Q: The target is a HutD family protein from Crenobacter cavernae.

Target sequence: MEERRRQHAPGRDPPAGADLETFDYRISLANVASDGPFSFFSGVDRTLALITGERDGDGLELSFADSATHHSLTPQSAPLVFAGELAVVSRLTGGPVLDFNVMTRRARCRHRVSELRLTEALTLAHGADTFLLLAAGDACTANDGFRCETLARLDALSLAVPGVLTLTPHGPCRLFRIEILPAGA

Starting minibinder: MKRSDYLYVLERSRDEDGNADRWRFRYYVNDEVVEEYEGDREENAIIVFRADSDKGEISFRFRL

A model of the two together, with the target as the first chain:
Amino acid sequence: MEERRRQHAPGRDPPAGADLETFDYRISLANVASDGPFSFFSGVDRTLALITGERDGDGLELSFADSATHHSLTPQSAPLVFAGELAVVSRLTGGPVLDFNVMTRRARCRHRVSELRLTEALTLAHGADTFLLLAAGDACTANDGFRCETLARLDALSLAVPGVLTLTPHGPCRLFRIEILPAGA
Amino acid sequence: MKRSDYLYVLERSRDEDGNADRWRFRYYVNDEVVEEYEGDREENAIIVFRADSDKGEISFRFRL
């Protein structure tokens, strides 16, 4: 088991020069309990989505340096895509929220985040470096023909190589699918 | 009771030859590193990260 040593403010990266300049991609899950700026990421594309808030109306107001408008983000909002070079300040509109953030180094790879709302079994083909996050609702069983794993809320499944997966929800559930894709076209 | 700020970070990178599949997991509570893992990962794995909310915190765990 590796020992741990790192400081980071919520919604921000670790201090510069610590580890971030070498990643191809990053996936993070944060409990955001305070307002603050996002860190600058040269050459990075980002997607941010909210998973939970404690009450109706809980969310984030995002202020982008290149716009006079705000973006309101709630758990029901579509994932928000933006460049890592864009200065962003977030403000809680209520209590703490849980979010996830996907970053890809533009020269190395791309990403796509999509939502799956399941009430019945679904069989899907997936690429390498695919992640599934159970965001809300009932448990879901994933089966790749070799292994079977049941995901509870906030479990994430990492799929390293291309394959076919059958997802069997135990009741209505919502997952995010995170796909890491080759750079370029 | 005050709620904690926490952050889970999973990063993936490769060596210069593109052969090693290296990744790092870190978990922060109030800007302090609580847990960290770094190493190579086997291909063709399904890995489940378990969030543990029993103590009001969320953590990822690797399952083999």

A: All structures and changes in binding here are computed rather than measured.

Q: Binder V9 packs against target R26, binder R24 salt-bridges target D19, and binder E38 has no steady contact. How would binding shift with V9I, R24Q and E38V?

A: It would probably not shift, so the starting design remains the current lead. I9 adds target P14 while Q24 loses the salt bridge, possibly offsetting changes.

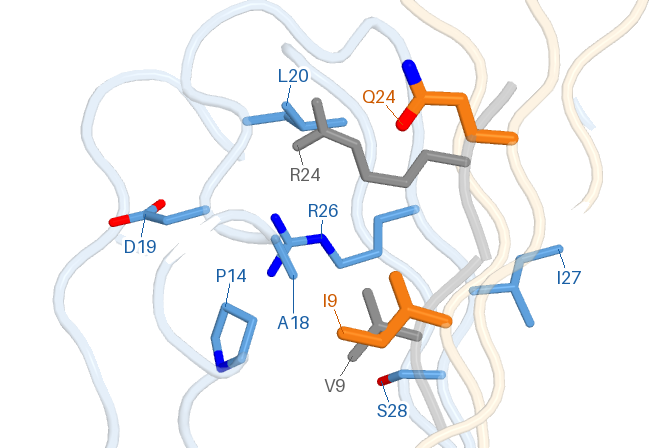
V9I and R24Q near target P14, D19 and R26, with old side chains gray, new ones orange and target residues blue. Each close-up shows one of several predicted models, with close polar atoms joined by dashes; only those that persist from model to model count as bonds in the text.

Q: Binder Y8 pairs backbones with target L29, while binder E11 salt-bridges target R26 near target D19. Would Y8F and E11D make the binder better?

A: Probably, yes; this becomes the current lead. The pairing and bridge persist, and binder W23 gains target F131 and S158. The shorter acid may ease repulsion from D19, though neither substitution is isolated.

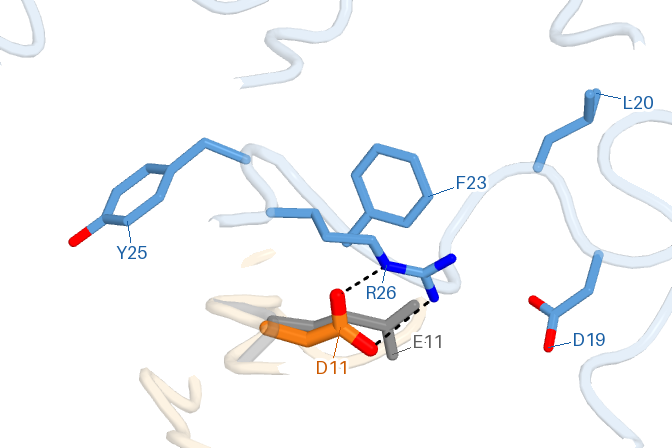
E11D beside target D19, F23 and R26.

Q: Binder Y6 contacts target N31 and L98, and binder R24 lies near target R26. Binder D11 and R50 salt-bridge target R26 and D155, respectively. How would Y6S, D11K, R24K and R50K affect the bound state?

A: It is predicted to be destabilised, so the lead stands. S6 loses those contacts, K11 switches its bridge to target D19, and K50 keeps its own. Placing lysine against target R26 may be costly.

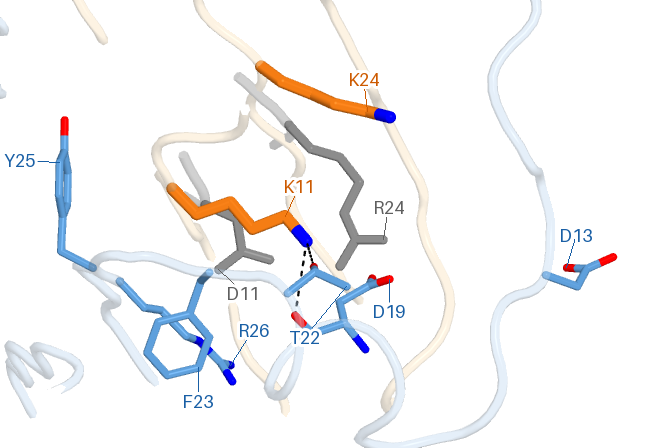
D11K and R24K near target D19, F23 and R26.

Q: Binder Y6 rests on target N31 and L98, binder I46 on target L151 and D155, and binder A51 has no steady partner. Are Y6K, I46D and A51W expected to enhance or reduce affinity?

A: They are expected to enhance it, and carry forward. In a shifted pose, K6 keeps backbone pairing with N31, D46 hydrogen-bonds to the backbone of target A160, and W51 meets target L29, A30 and L98. Tryptophan plausibly covers hydrophobic surface beyond alanine's reach, but cannot take sole credit.

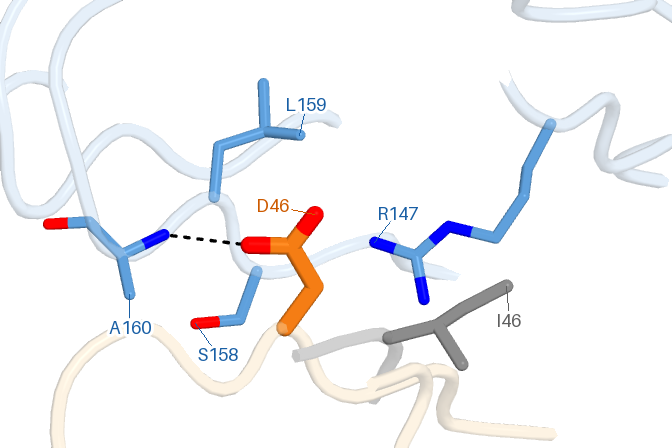
I46D near target L159 and A160, with the old binder laid onto the new pose.

Q: Binder R3 contacts target A33, S34, D99 and others, and binder V48 meets target E149. Binder S53 grazes target L154; binder Y28 has no steady contact. Is my colleague right that the R3T, Y28F, V48I, S53I mutant binds more poorly?

A: No, it is predicted to bind more strongly and takes the lead. T3 largely lets go, F28 stays unengaged, I48 keeps E149, and I53 reaches target N31 and L98. Binder R63 also bridges to E149. These gains may outweigh the lost loop contacts.

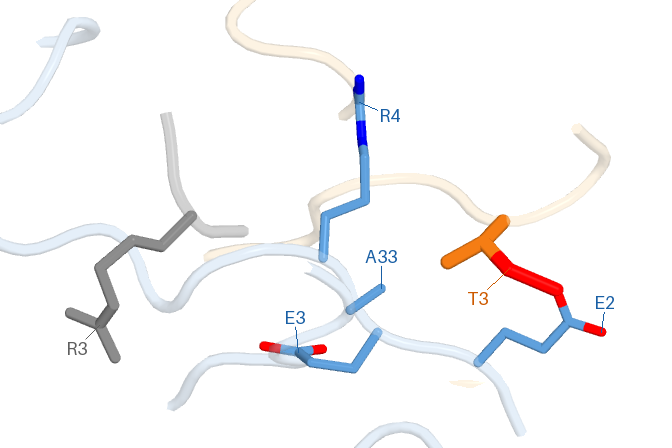
R3T near target A33, with the old binder laid onto the new pose.

Q: Binder R12 lies on target Y25 and salt-bridges target D129. Binder R24, R26 and I48 sit by target D19, R26 and E149, respectively. How would binding shift with R12V, R24V, R26Y and I48M?

A: It would likely weaken, so none is kept. V12 retains backbone pairing without the bridge, V24 and Y26 lack steady contacts, and M48 moves to target L151 and D155. The contacts do not single out a cause.

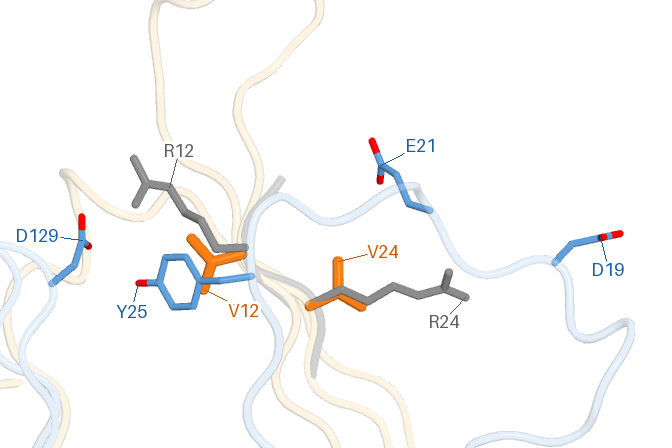
R12V and R24V near target D19, Y25 and D129.

Q: Salt bridges link binder D11 to target R26, binder R50 to target D155, and binder R63 to target D144 and E149. Binder N30 is unengaged. Would D11A, N30F, R50Y and R63Y improve the binder?

A: Probably not; it looks far worse and is dropped. A11 only brushes the target, F30 stays free, Y50 hydrogen-bonds to target E149, and Y63 rests on target R147. Losing so much charge pairing is the likely cost.

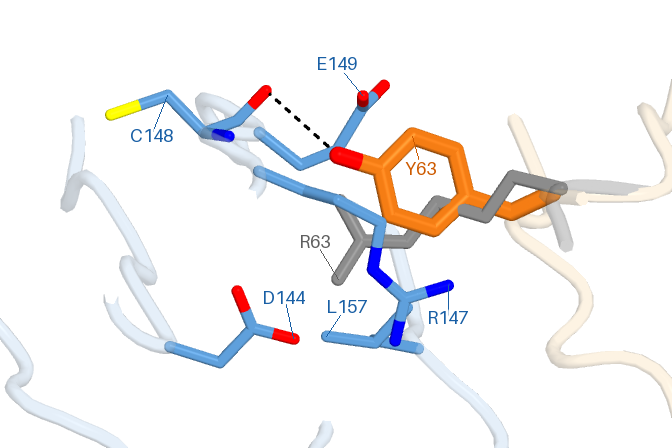
R63Y beside target D144, R147 and E149.

Q: Binder L10 pairs backbones with target I27 and packs against target F131; binder F28 has no steady contact. What would L10R and F28R do to the bound state?

A: It is predicted to be greatly destabilised, leaving the lead unchanged. No reliable pose emerges, so new contacts are unknown. A charge at position 10 may be incompatible with that hydrophobic patch.

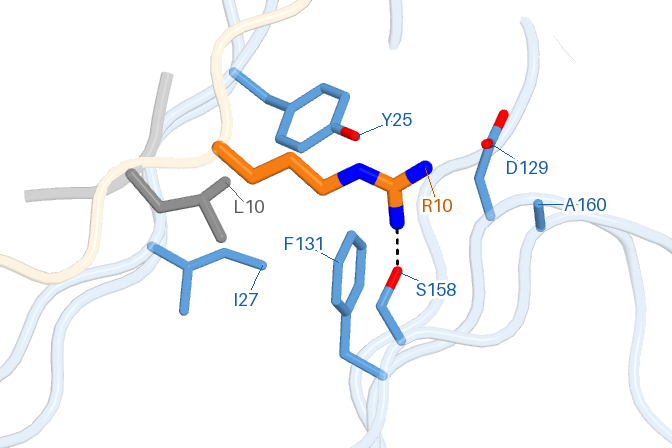
L10R with target Y25, I27 and F131.

Q: Binder R12 contacts target D24, Y25 and D129, and binder S13 grazes target F23. The backbone of binder L64 bonds to target R147; binder D21 is unengaged. Should R12G, S13L, D21Q and L64Y enhance or reduce affinity?

A: They are expected to enhance it, giving a new lead. G12 keeps only backbone pairing, L13 packs against F23, Q21 stays free and Y64 skims R147. The pose shifts, bringing binder L7 onto target D13 and P14. Added packing may more than repay the lost salt bridge.

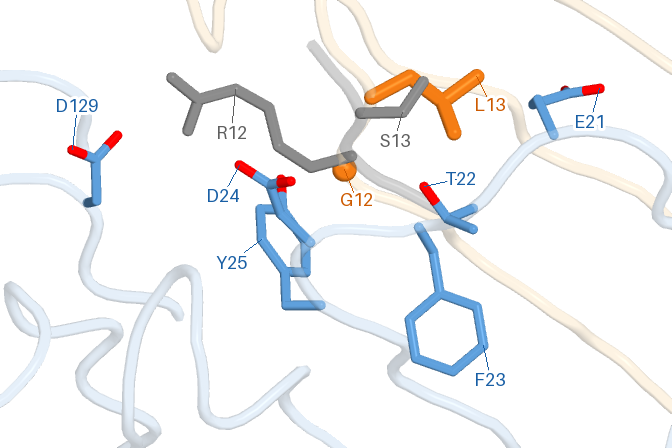
R12G and S13L near target F23, Y25 and D129.

Q: Binder S4 brushes target N31, while binder D31 hydrogen-bonds to target H8 and touches target P15. My colleague expects poorer binding from S4E and D31G. Do you agree?

A: Yes, the prediction agrees, and the lead stays. E4 gains a backbone hydrogen bond to target N31, but G31 loses H8 and scarcely reaches P15, probably loosening the hold on that target loop.

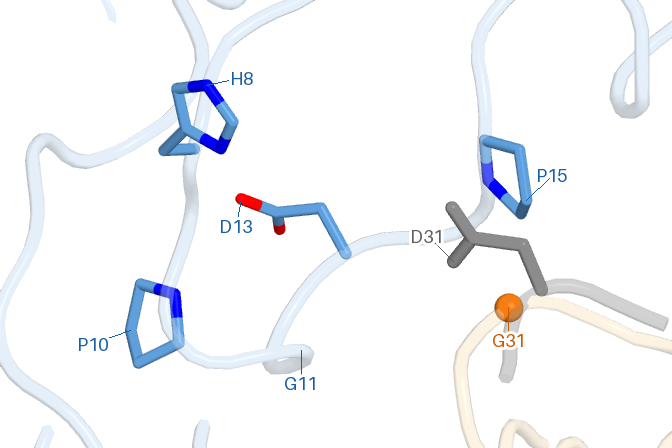
D31G near target H8 and P15.

Q: Binder K6 pairs with target N31, binder L7 contacts target R12, D13, P14 and A30, binder L10 meets target F131, and binder A20 grazes target D24. How would binding shift with K6Y, L7M, L10F and A20N?

A: It would likely weaken, so they are discarded. Y6 adds packing on N31 and N20 bonds to D24. M7 trades target R12 for G11, and F10 leaves F131 for target Y25. Leucine may fit these sites better.

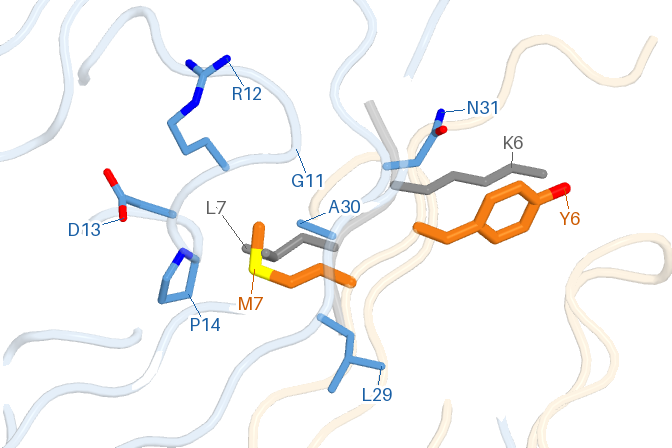
L7M and K6Y near target G11, P14 and N31.

Q: Binder T3 grazes target A33, and binder G12 pairs with target D24 and Y25. Binder D31 holds target H8 and P15, and binder R41 holds target D129 and A160. Would T3N, G12V, D31Q and R41L make the binder better?

A: Probably not; it looks worse, and the lead holds. N3 bonds to target A33, S34 and S90, and V12 packs against Y25. However, Q31 and L41 lose their predecessors' polar contacts, which may matter more.

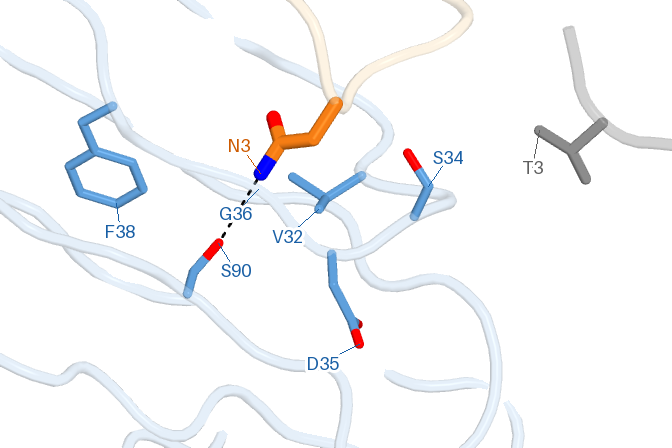
T3N near target S34 and S90, with the old binder laid onto the new pose.

Q: Binder D5 touches target G11, while binder D11 and R14 salt-bridge target R26 and D24, respectively. How would you characterise the bound state with D5M, D11F and R14Q?

A: It is modelled as much less stable, so nothing carries forward. M5 only skims target N31. F11 lies against target E21, F23 and R26, and Q14 still touches D24, but both bridges vanish. Packing seems a poor replacement for complementary charge here.

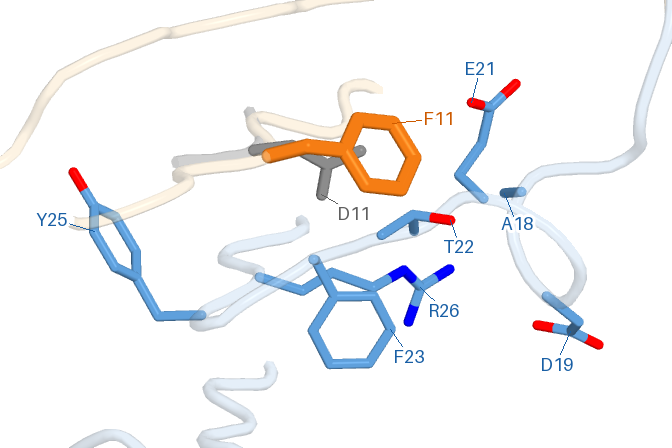
D11F among target E21, F23 and R26.

Q: Binder V9 contacts target P14 and R26, binder D31 contacts target H8 and P15, and binder D40 is unengaged. Are V9S, D31G and D40T expected to enhance or reduce affinity?

A: They are expected to reduce it sharply and are dropped. S9 loses P14, G31 loses H8 and P15, and T40 stays free. The losses may compound because they involve the same target loop.

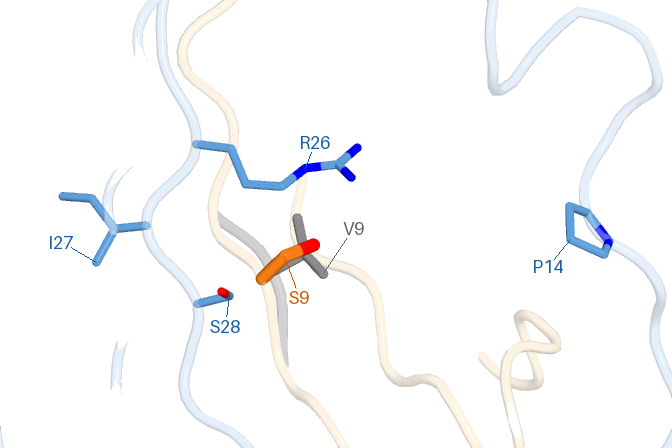
V9S near target P14 and R26.

Q: Binder V9 rests on target P14 and R26, whereas binder V33 has no steady partner. Does the V9S, V33L mutant bind more poorly, as my colleague thinks?

A: Yes, weaker binding is predicted, and the lead stands. S9 touches target R26 and S28 but again misses P14; L33 remains unengaged. A small polar side chain probably suits the proline ring less well than valine.

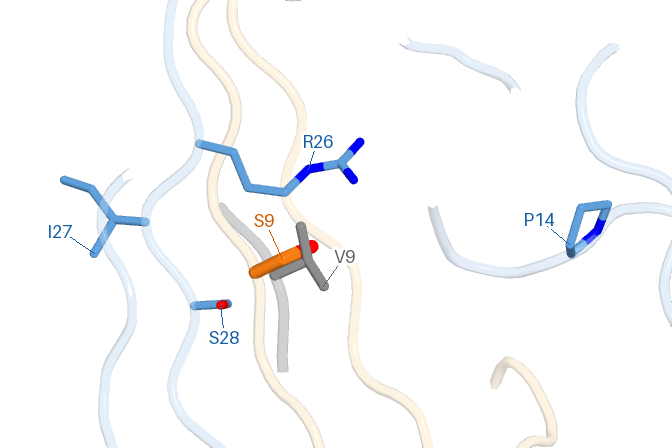
V9S with target P14, R26 and S28.

Q: Binder L7 contacts target R12, D13, P14 and A30, and binder F8 lies on target L29. Binder R26 and D46 salt-bridge target D19 and R147, respectively. How would binding shift with L7H, F8H, R26F and D46E?

A: It would likely weaken greatly, so the lead is retained. Binder H7 keeps only A30, and binder H8 only backbone pairing. F26 moves to target P15, and E46 loses its bridge. Reduced hydrophobic packing and charge pairing could both contribute.

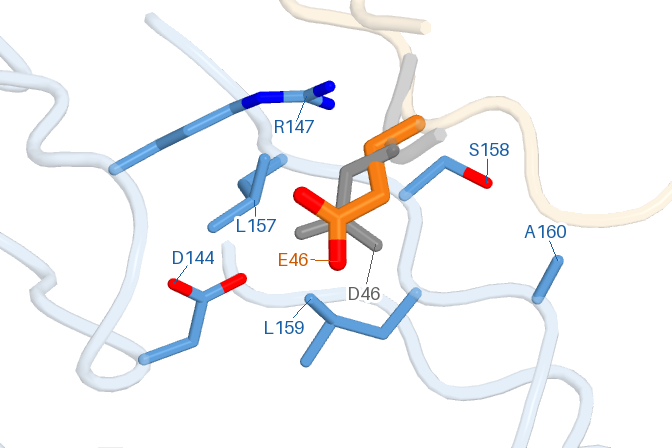
D46E near target D144, R147 and L159.

Q: Which design is best overall?

A: The lead that gains R12G, S13L, D21Q and L64Y, which is predicted to bind far better than the start. It also carries R3T, Y6K, Y8F, E11D, Y28F, I46D, V48I, A51W and S53I.

Final sequence: MKTSDKLFVLDGLRDEDGNAQRWRFRYFVNDEVVEEYEGDREENADIIFRWDIDKGEISFRFRY

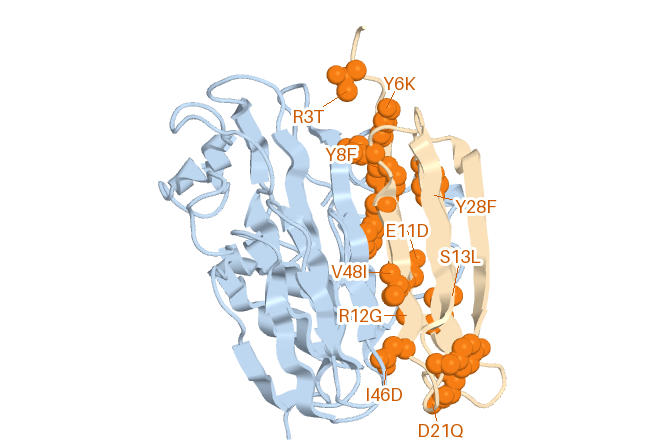
The final complex, with the target pale blue, the binder pale orange and side chains differing from the start as orange spheres.

Q: What does this target want from a binder?

A: The predictions favor backbone pairing from binder positions 6, 8, 10 and 12 along target D24 to N31, and from 47, 49 and 51 along target L154 to S158. Nonpolar side chains accompany it: binder L7 and V9 on target P14, binder F8 and W51 on target L29, and binder L10, L13 and I53 on target F131, F23 and L98, respectively.

They also favor aspartate at binder 11 and 31, facing target R26 and H8, and arginine at binder 14, 26, 41, 50 and 63, facing target D24, D19, D129, D155 and D144. Arginine appears dispensable at binder 3 and 12. Designs fare worse with polar replacements at binder 7 to 10, phenylalanine at 10, or no acid at 11 or 31. Because substitutions come in groups, each preference remains an inference.